A nanobody series against a cupin domain-containing protein

The starting design was a 122-residue nanobody that rested its three complementarity-determining regions (CDRs) and part of its framework against a cupin domain-containing protein from Hyphomicrobiales. All structures were computed, and every verdict on binding came from a prediction about the interface, not from a measurement.

Target sequence: MQIIDHNLQPTEEWRPGVSTRMRVSAVTEAATLCIFEQWVAPGSGTRTHTHPVEEVLTVLEGQAELWLDDERETVSTGQSVIVPAGRWHGFRNAGSATLHMQAILAAPTFEASFEGQPEVTRNWATAKA

Starting design: QVQLQESGGGLVQAGGSLRLSCTTSGFTDPIVSVSWFRQAPGEEREFVGAITVKVDLTYYADSVKGRFTISRDNAKNTFYLQMNSLKTEDTAVYYCAALTIIKELMEAFKYWGQGTQVTVSS

A model of the two together, with the target as the first chain:
């Protein structure tokens, strides 16, 4: 049995106002899933992007404006959204307090394709020289 | 010394097929996944697909689903991208990337190959 001690896992600012902690992934020997959490400053969020796998986004605390293709909804504490594979989506902290989100992807690593300019993809790794 | 070397690129007619290879060497830490990316001139690098080595889970970008297949040969330390029904828009430099894990550091590292050119002519 492998026990993951999240106190040993770093946070990383993936973009201004968005702090991320990868909780479970290939780094922790997951085979098919990754789980990360984000703390998102008011007005911050993610640009429209897509994954090749299903994703579940859950608001643990706060409010997010979330879009999925042309649909837009406010998602609040205690709610989840299922993002089917290949669907374009994103979110923004529409509130005045920090938004705490969880993401679960049906792959052991995070990969995303962004609309417009590429964003540096983070899997808690930088390439070794 | 860690290395990834892509091969198998070239010129092919639309509708044709190519198989790219990504040969890995020098890894002392386990490879947990291998991904393929591509980049056309003047465009952003695009995810193509990946294979996880623990359970051989594969997944692909929508633009290549049903046409591209990733596999591996552990005896040869090689991962393959089989590209079928090629279209002119598949023209790009194709890169493989490997993710490794160093458990003692709780770190993952991604290593990139140098790329191989695929050109699909009409």
């Amino acid at each position: 049995m492998q026990i993951i001690d999240h106190n040993l896992q770093p946070t990383e600012e993936w973009r201004p106002g968005v702090s991320t902690r990868m909780r479970v992934s290939a780094v922790t020997e997951a085979a098919t899933l990754c789980i990360f959490e984000q703390w998102v400053a008011p007005g911050s969020g993610t640009r429209t992007h897509t994954h090749p796998v299903e994703e579940v986004l859950t608001v643990l605390e706060g409010q997010a404006e979330l879009w999925l293709d042309d649909e837009r909804e406010t998602v609040s504490t205690g709610q989840s959204v299922i993002v089917p594979a290949g669907r374009w989506h994103g979110f923004r902290n529409a509130g005045s307090a920090t938004l705490h989100m969880q993401a679960i992807l049906a792959a052991p690593t995070f990969e995303a394709s962004f609309e417009g300019q590429p964003e540096v993809t983070r899997n808690w790794a930088t390439a070794k020289a | 010394q860690v290395q990834l070397q892509e091969s198998g690129g070239g010129l092919v007619q639309a509708g044709g097929s190519l198989r790219l290879s990504c040969t890995t060497s020098g890894f002392t830490d386990p490879i947990v996944s291998v991904s393929w990316f591509r980049q056309a001139p003047g465009e952003e690098r695009e995810f193509v697909g990946a294979i996880t080595v623990k359970v051989d889970l594969t997944y692909y970008a929508d633009s290549v689903k049903g046409r591209f297949t990733i596999s591996r040969d552990n005896a040869k330390n090689t991962f393959y991208l089989q590209m079928n029904s090629l279209k002119t828009e598949d023209t790009a430099v194709y890169y493989c990337a490997a993710l490794t894990i160093i458990k003692e550091l709780m770190e993952a590292f991604k290593y990139w190959g140098q790329g191989t050119q695929v050109t699909v002519s009409s």

Residues are numbered sequentially along each chain, not by an antibody scheme. The binder's Val32 and Ile101 met target Ala26, while its Tyr59 lay against target Pro52, Val53 and Ala107 and hydrogen-bonded to Thr109. Binder Lys103 and Lys110 formed salt bridges with target Glu29 and Glu111, respectively.

The first variant, S33I+A108L, replaced two small binder residues: Ser33 in CDR1 grazed target Thr109, and Ala108 in CDR3 grazed target Val27 and Asn123 to Ala125. Predicted affinity increased, and this became the working design. In a shifted pose, Ile33 lay against target Pro108, and Leu108 against target Val27, Thr109 and Thr121. The larger side chains probably buried more nonpolar surface, though their contributions could not be separated.

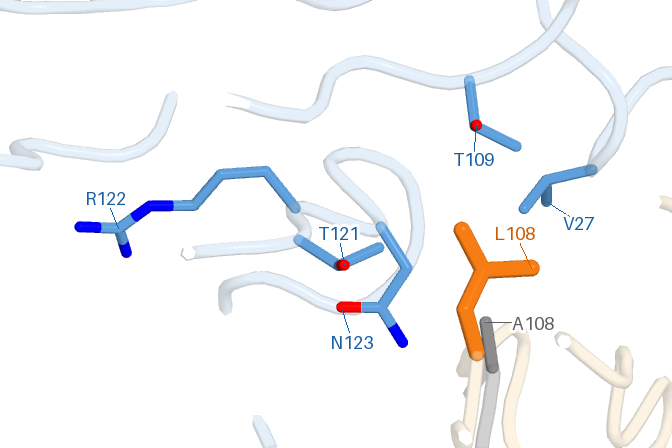
A108L near target Val27, Thr109 and Thr121, with the old binder laid onto the new pose, the old side chain gray, the new one orange and target residues blue. Each close-up shows one of several predicted models, with close polar atoms joined by dashes; the discussion ignores those that don't recur across predictions.

M106R+L108A altered CDR3, where Met106 touched target Val27 and Thr126 and Leu108 held its new contacts. The pair was predicted to weaken binding. The nanobody shifted, with Ala108 making backbone hydrogen bonds to target Trp124 and Ala125, while Arg106 only brushed the surface. Those bonds apparently did not repay the lost packing around target Val27.

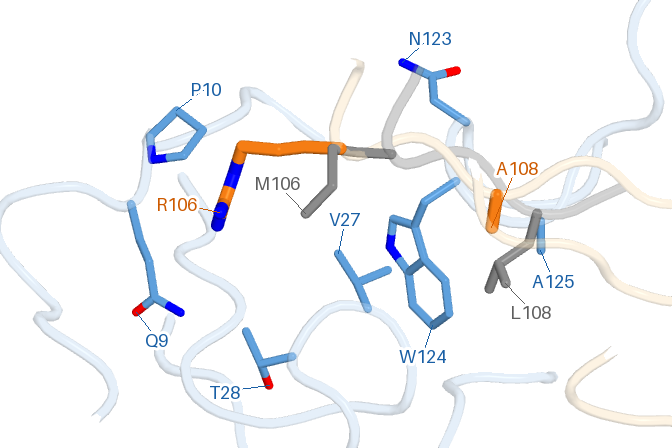
M106R+L108A beside target Val27, Trp124 and Ala125.

Y59W+L108R enlarged the CDR2 tyrosine resting on target Pro52, Val53 and Ala107, and put a charge in place of the leucine beside target Val27. Predicted affinity was far lower. The complex could not be modelled reliably, so no contacts were available to explain the loss.

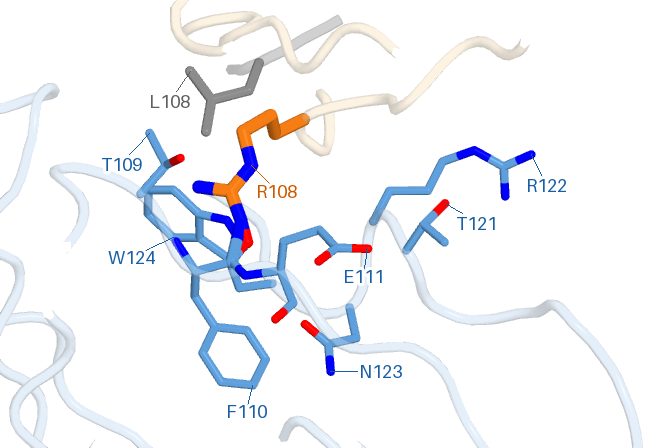
L108R with target Thr109, Glu111 and Thr121.

In I101Y+L105V, the outgoing CDR3 residues were Ile101, against target Ala26, and Leu105, just reaching target Thr126. The change was expected to hurt. Tyr101 lay on target Val27, which binder Met106 no longer contacted, and Val105 found no lasting partner. The ring may have displaced useful packing.

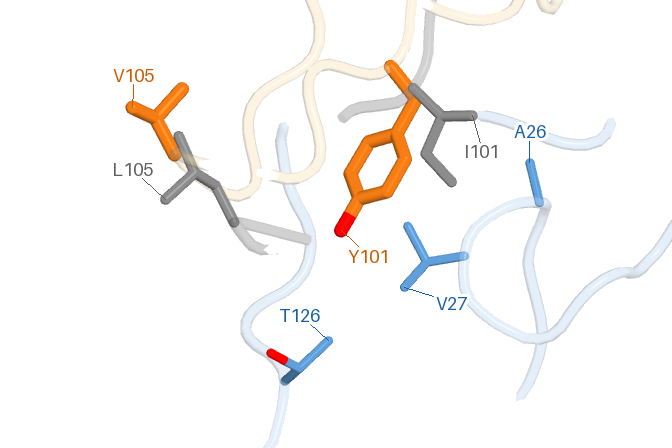
I101Y+L105V near target Ala26, Val27 and Thr126.

E107Q+L108A neutralized a CDR3 glutamate that skimmed target Asn123 and Thr126, and trimmed the leucine lying on target Val27, Thr109 and Thr121. It was predicted to be tolerated, without a gain, and was not kept. Both new residues made only glancing contacts, while binder Lys110 gained a salt bridge to target Glu119 that may have compensated. Leu108 thus seemed dispensable in this setting.

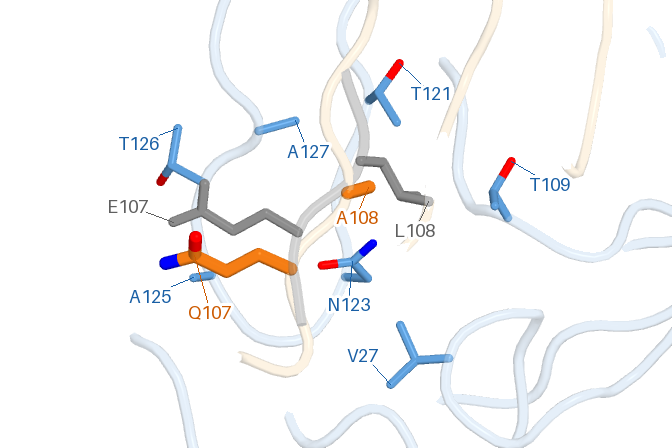
E107Q+L108A with target Val27, Thr109 and Asn123.

P30R+L99I changed Pro30 in CDR1, which had no stable partner, and Leu99 in CDR3, which touched target Thr109 and Thr121. Predicted affinity was higher, and both substitutions entered the working design. Arg30 also lacked a partner, whereas Ile99 met target Thr109 and Glu111. Branching nearer the backbone may have fitted this patch better, although an indirect effect of Arg30 remained possible.

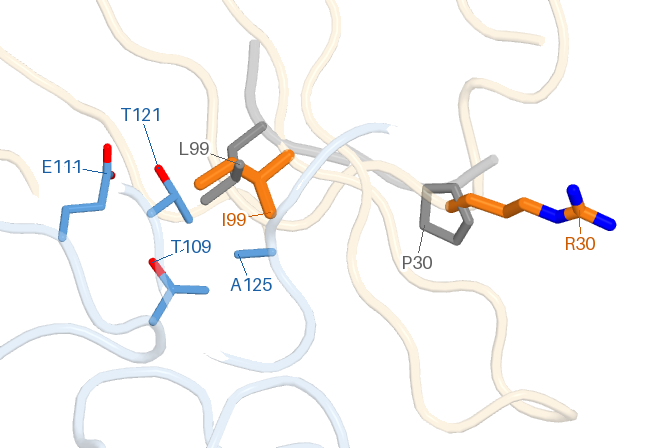
P30R+L99I, with target Thr109, Glu111 and Thr121 drawn.

V55L+F109R replaced a CDR2 valine on target Ala31 and a CDR3 phenylalanine at the edge of target Trp124. Predicted affinity decreased sharply. Leu55 kept the valine's contact and Arg109 grazed target Asn123, but the pose moved and the framework lost contacts with target Gly116 and Glu119. Phe109 may have supported the binder's own loop conformation.

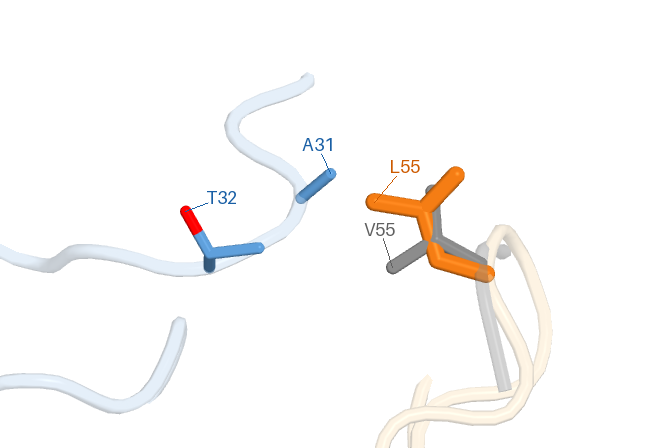
V55L beside target Ala31 and Thr32.

T52I+E107R exchanged Thr52 in CDR2, against target Pro108, and Glu107, now lightly touching target Trp124. The combination was predicted to be advantageous and was carried forward. Ile52 spanned target Thr32 and Pro108, and Arg107 settled against target Asn123. This added packing plausibly outweighed the loss of a framework salt bridge and of binder Lys54's contacts with target Glu29 and Ala31.

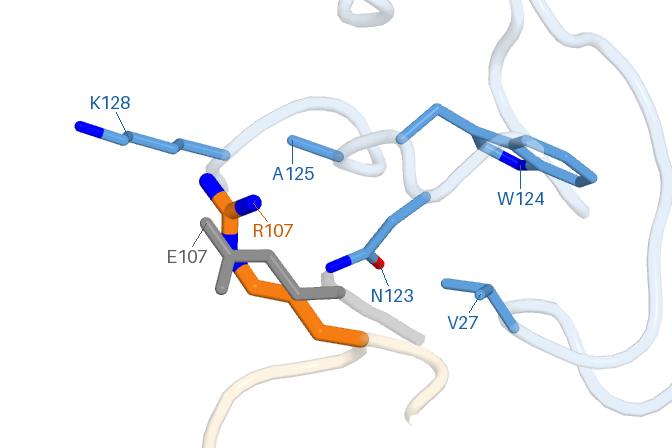
E107R near target Asn123, Trp124 and Ala125.

I33H+M106I acted on Ile33, which covered target Pro108 and Thr109, and Met106, which leaned on target Val27. It was predicted to be severely damaging, and no dependable pose emerged. A polar ring may have suited the proline surface poorly, but the branched residue at 106 could also have been responsible.

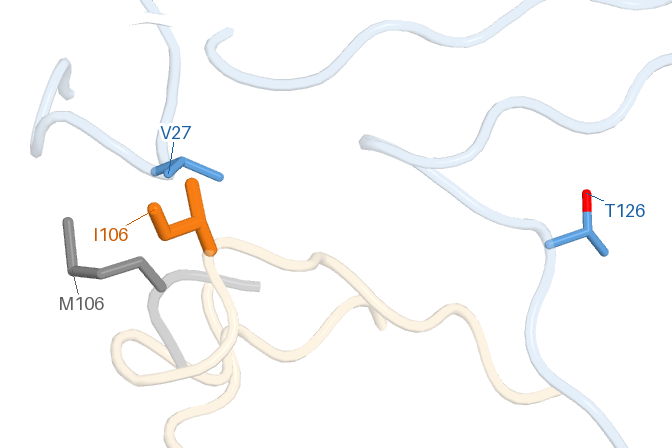
M106I with target Val27 and Thr126.

Within CDR1, R30V+V32W replaced an arginine that just reached target Ala26 and a valine seated against target Ala26 and Pro108. Predicted affinity was lower. Val30 made no persistent contact, and Trp32 touched target Ala26 and Glu29 but not Pro108, suggesting that the indole was too large for the valine's place.

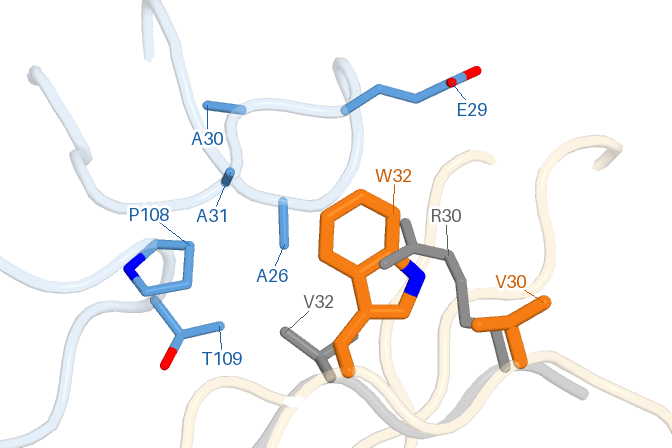
R30V+V32W near target Ala26, Glu29 and Pro108.

Y59L+I101F removed the ring lying on target Pro52 and Val53 and introduced one where Ile101 met target Ala26. This was expected to hurt greatly. Leu59 retained only target Val53, and Phe101 moved to target Val27, as tyrosine had. The loss of both original fits suggested that shape mattered beyond hydrophobicity.

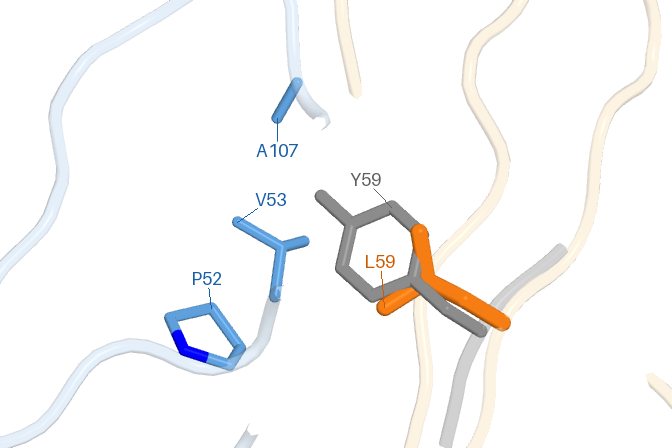
Y59L beside target Pro52, Val53 and Ala107.

V32Y+I33Q changed the two CDR1 neighbors that together covered target Ala26, Pro108 and Thr109. Predicted affinity decreased steeply, and the binder could not be placed with confidence. Extra bulk at 32 and polarity at 33 were plausible causes, though neither was isolated.

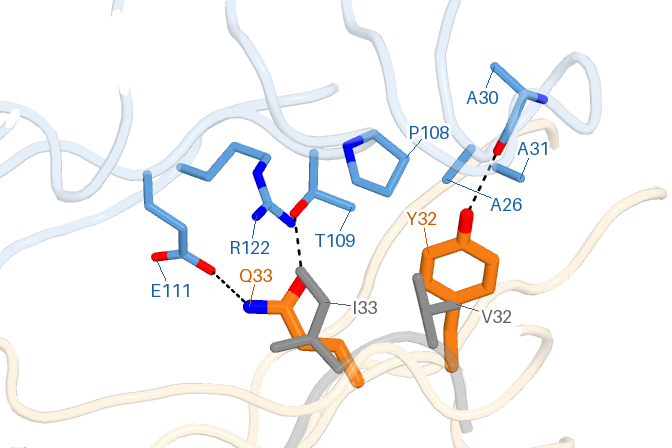
V32Y+I33Q with target Ala26, Pro108 and Thr109.

I52T+K110Y restored threonine where Ile52 spanned target Thr32 and Pro108, and removed the CDR3 lysine paired with target Glu111. The variant was predicted to weaken binding greatly. In an altered pose, Tyr110 hydrogen-bonded to target Glu111, lay against Trp124 and made backbone bonds with Ala125 and Ala127. However, the salt bridge was gone, Thr52 reached only target Pro108, and binder Ile99 lost its packing, which together probably cost more than the new bonds supplied.

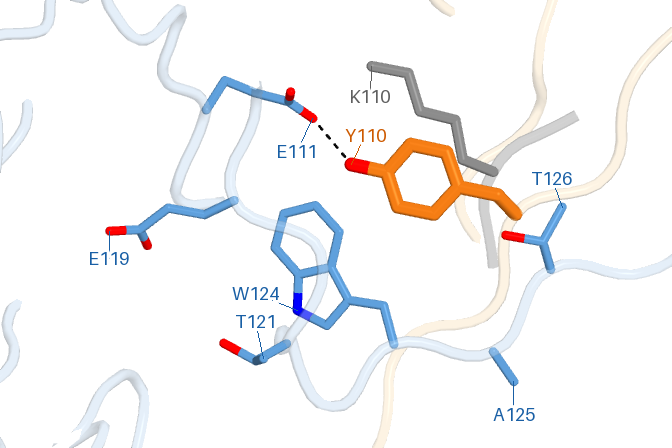
K110Y near target Glu111, Trp124 and Ala125.

Y59D+I101Y put a short acid in place of the tyrosine on target Pro52 and Val53, and a ring in place of the isoleucine on target Ala26. Predicted affinity was much lower, with no trustworthy pose to inspect. A carboxylate would presumably be costly to bury against that nonpolar patch, and Tyr101 may have added to the penalty.

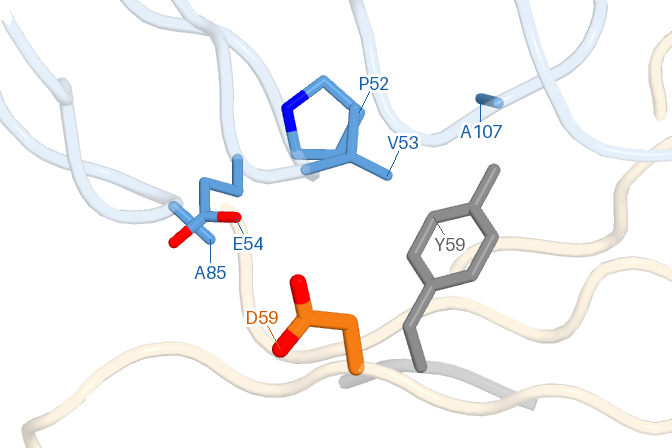
Y59D with target Pro52, Val53 and Glu54.

V32Y+I101Y enlarged both binder residues that touched target Ala26. The pair was predicted to be highly damaging. The nanobody moved, both tyrosines contacted target Val27, and Tyr101 hydrogen-bonded to target Thr126. Binder Met106 lost its hold on that valine, and Leu108 lost its backbone bond to target Asn123, consistent with crowding by the rings.

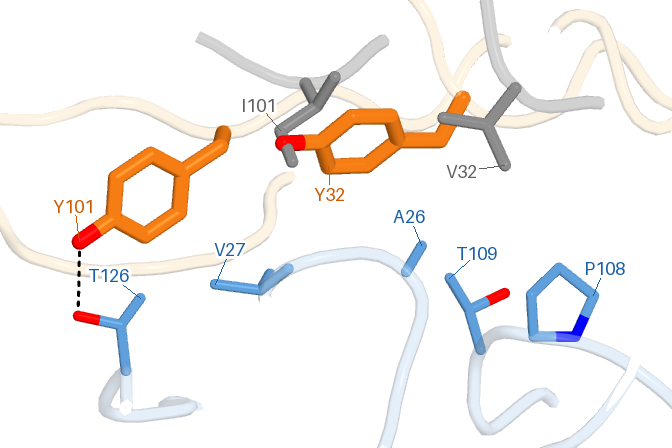
V32Y+I101Y beside target Ala26, Val27 and Thr126.

I33L+R107S replaced the isoleucine on target Pro108 and Thr109 and the arginine on target Asn123. Predicted affinity was essentially unchanged, and the working design was retained. Both new side chains touched the target only lightly, while binder Lys103 regained its salt bridge to target Glu29, perhaps offsetting the looser packing.

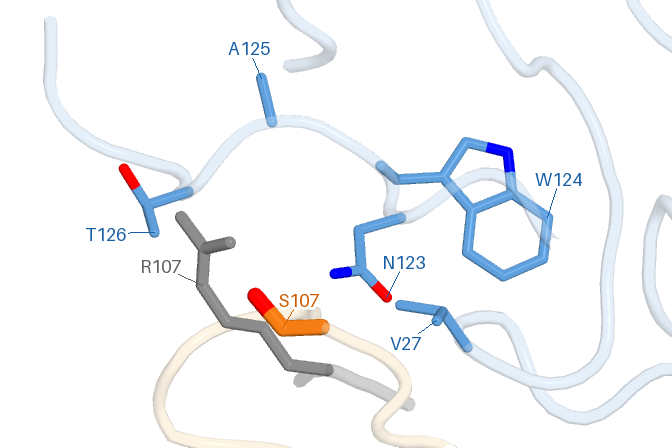
R107S near target Val27, Asn123 and Trp124.

The best design overall carried P30R+S33I+T52I+L99I+E107R+A108L. Its predicted affinity was far higher than that of the starting design, and its interface was modelled with moderate confidence.

Final design: QVQLQESGGGLVQAGGSLRLSCTTSGFTDRIVIVSWFRQAPGEEREFVGAIIVKVDLTYYADSVKGRFTISRDNAKNTFYLQMNSLKTEDTAVYYCAAITIIKELMRLFKYWGQGTQVTVSS

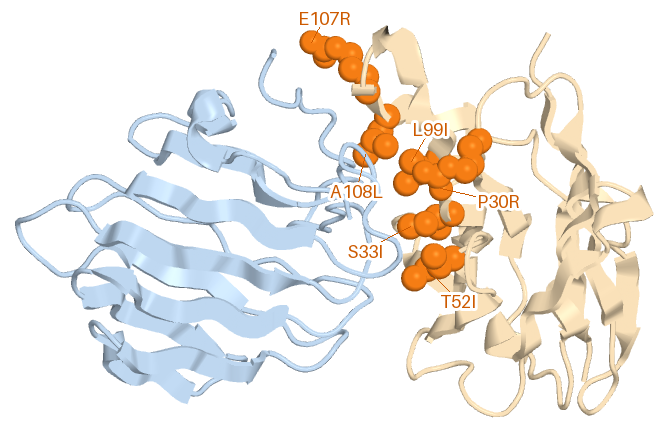
The whole final complex, with the target pale blue, the binder pale orange and the side chains that differ from the start as orange spheres.

Against these target loops, the predictions favored medium-sized aliphatic side chains: binder Val32, Ile33 and Ile52 around target Pro108, Ile99 on target Thr109, and Ile101, Met106 and Leu108 over target Ala26 and Val27. They also favored keeping aromatic Tyr59 on target Pro52 and Val53, positive Lys110 opposite target Glu111, and possibly binder Phe109 as a support. Binder position 107 was more permissive, and leucine at 33 and alanine at 108 were each tolerated in one pairing.

Because substitutions came in pairs, these single-position preferences remained inferences. The predictions argued against aromatic rings at binder positions 32 and 101, polar residues at 33, arginine at 106, 108 or 109, and replacement of Tyr59 or Lys110, even where new hydrogen bonds appeared in exchange.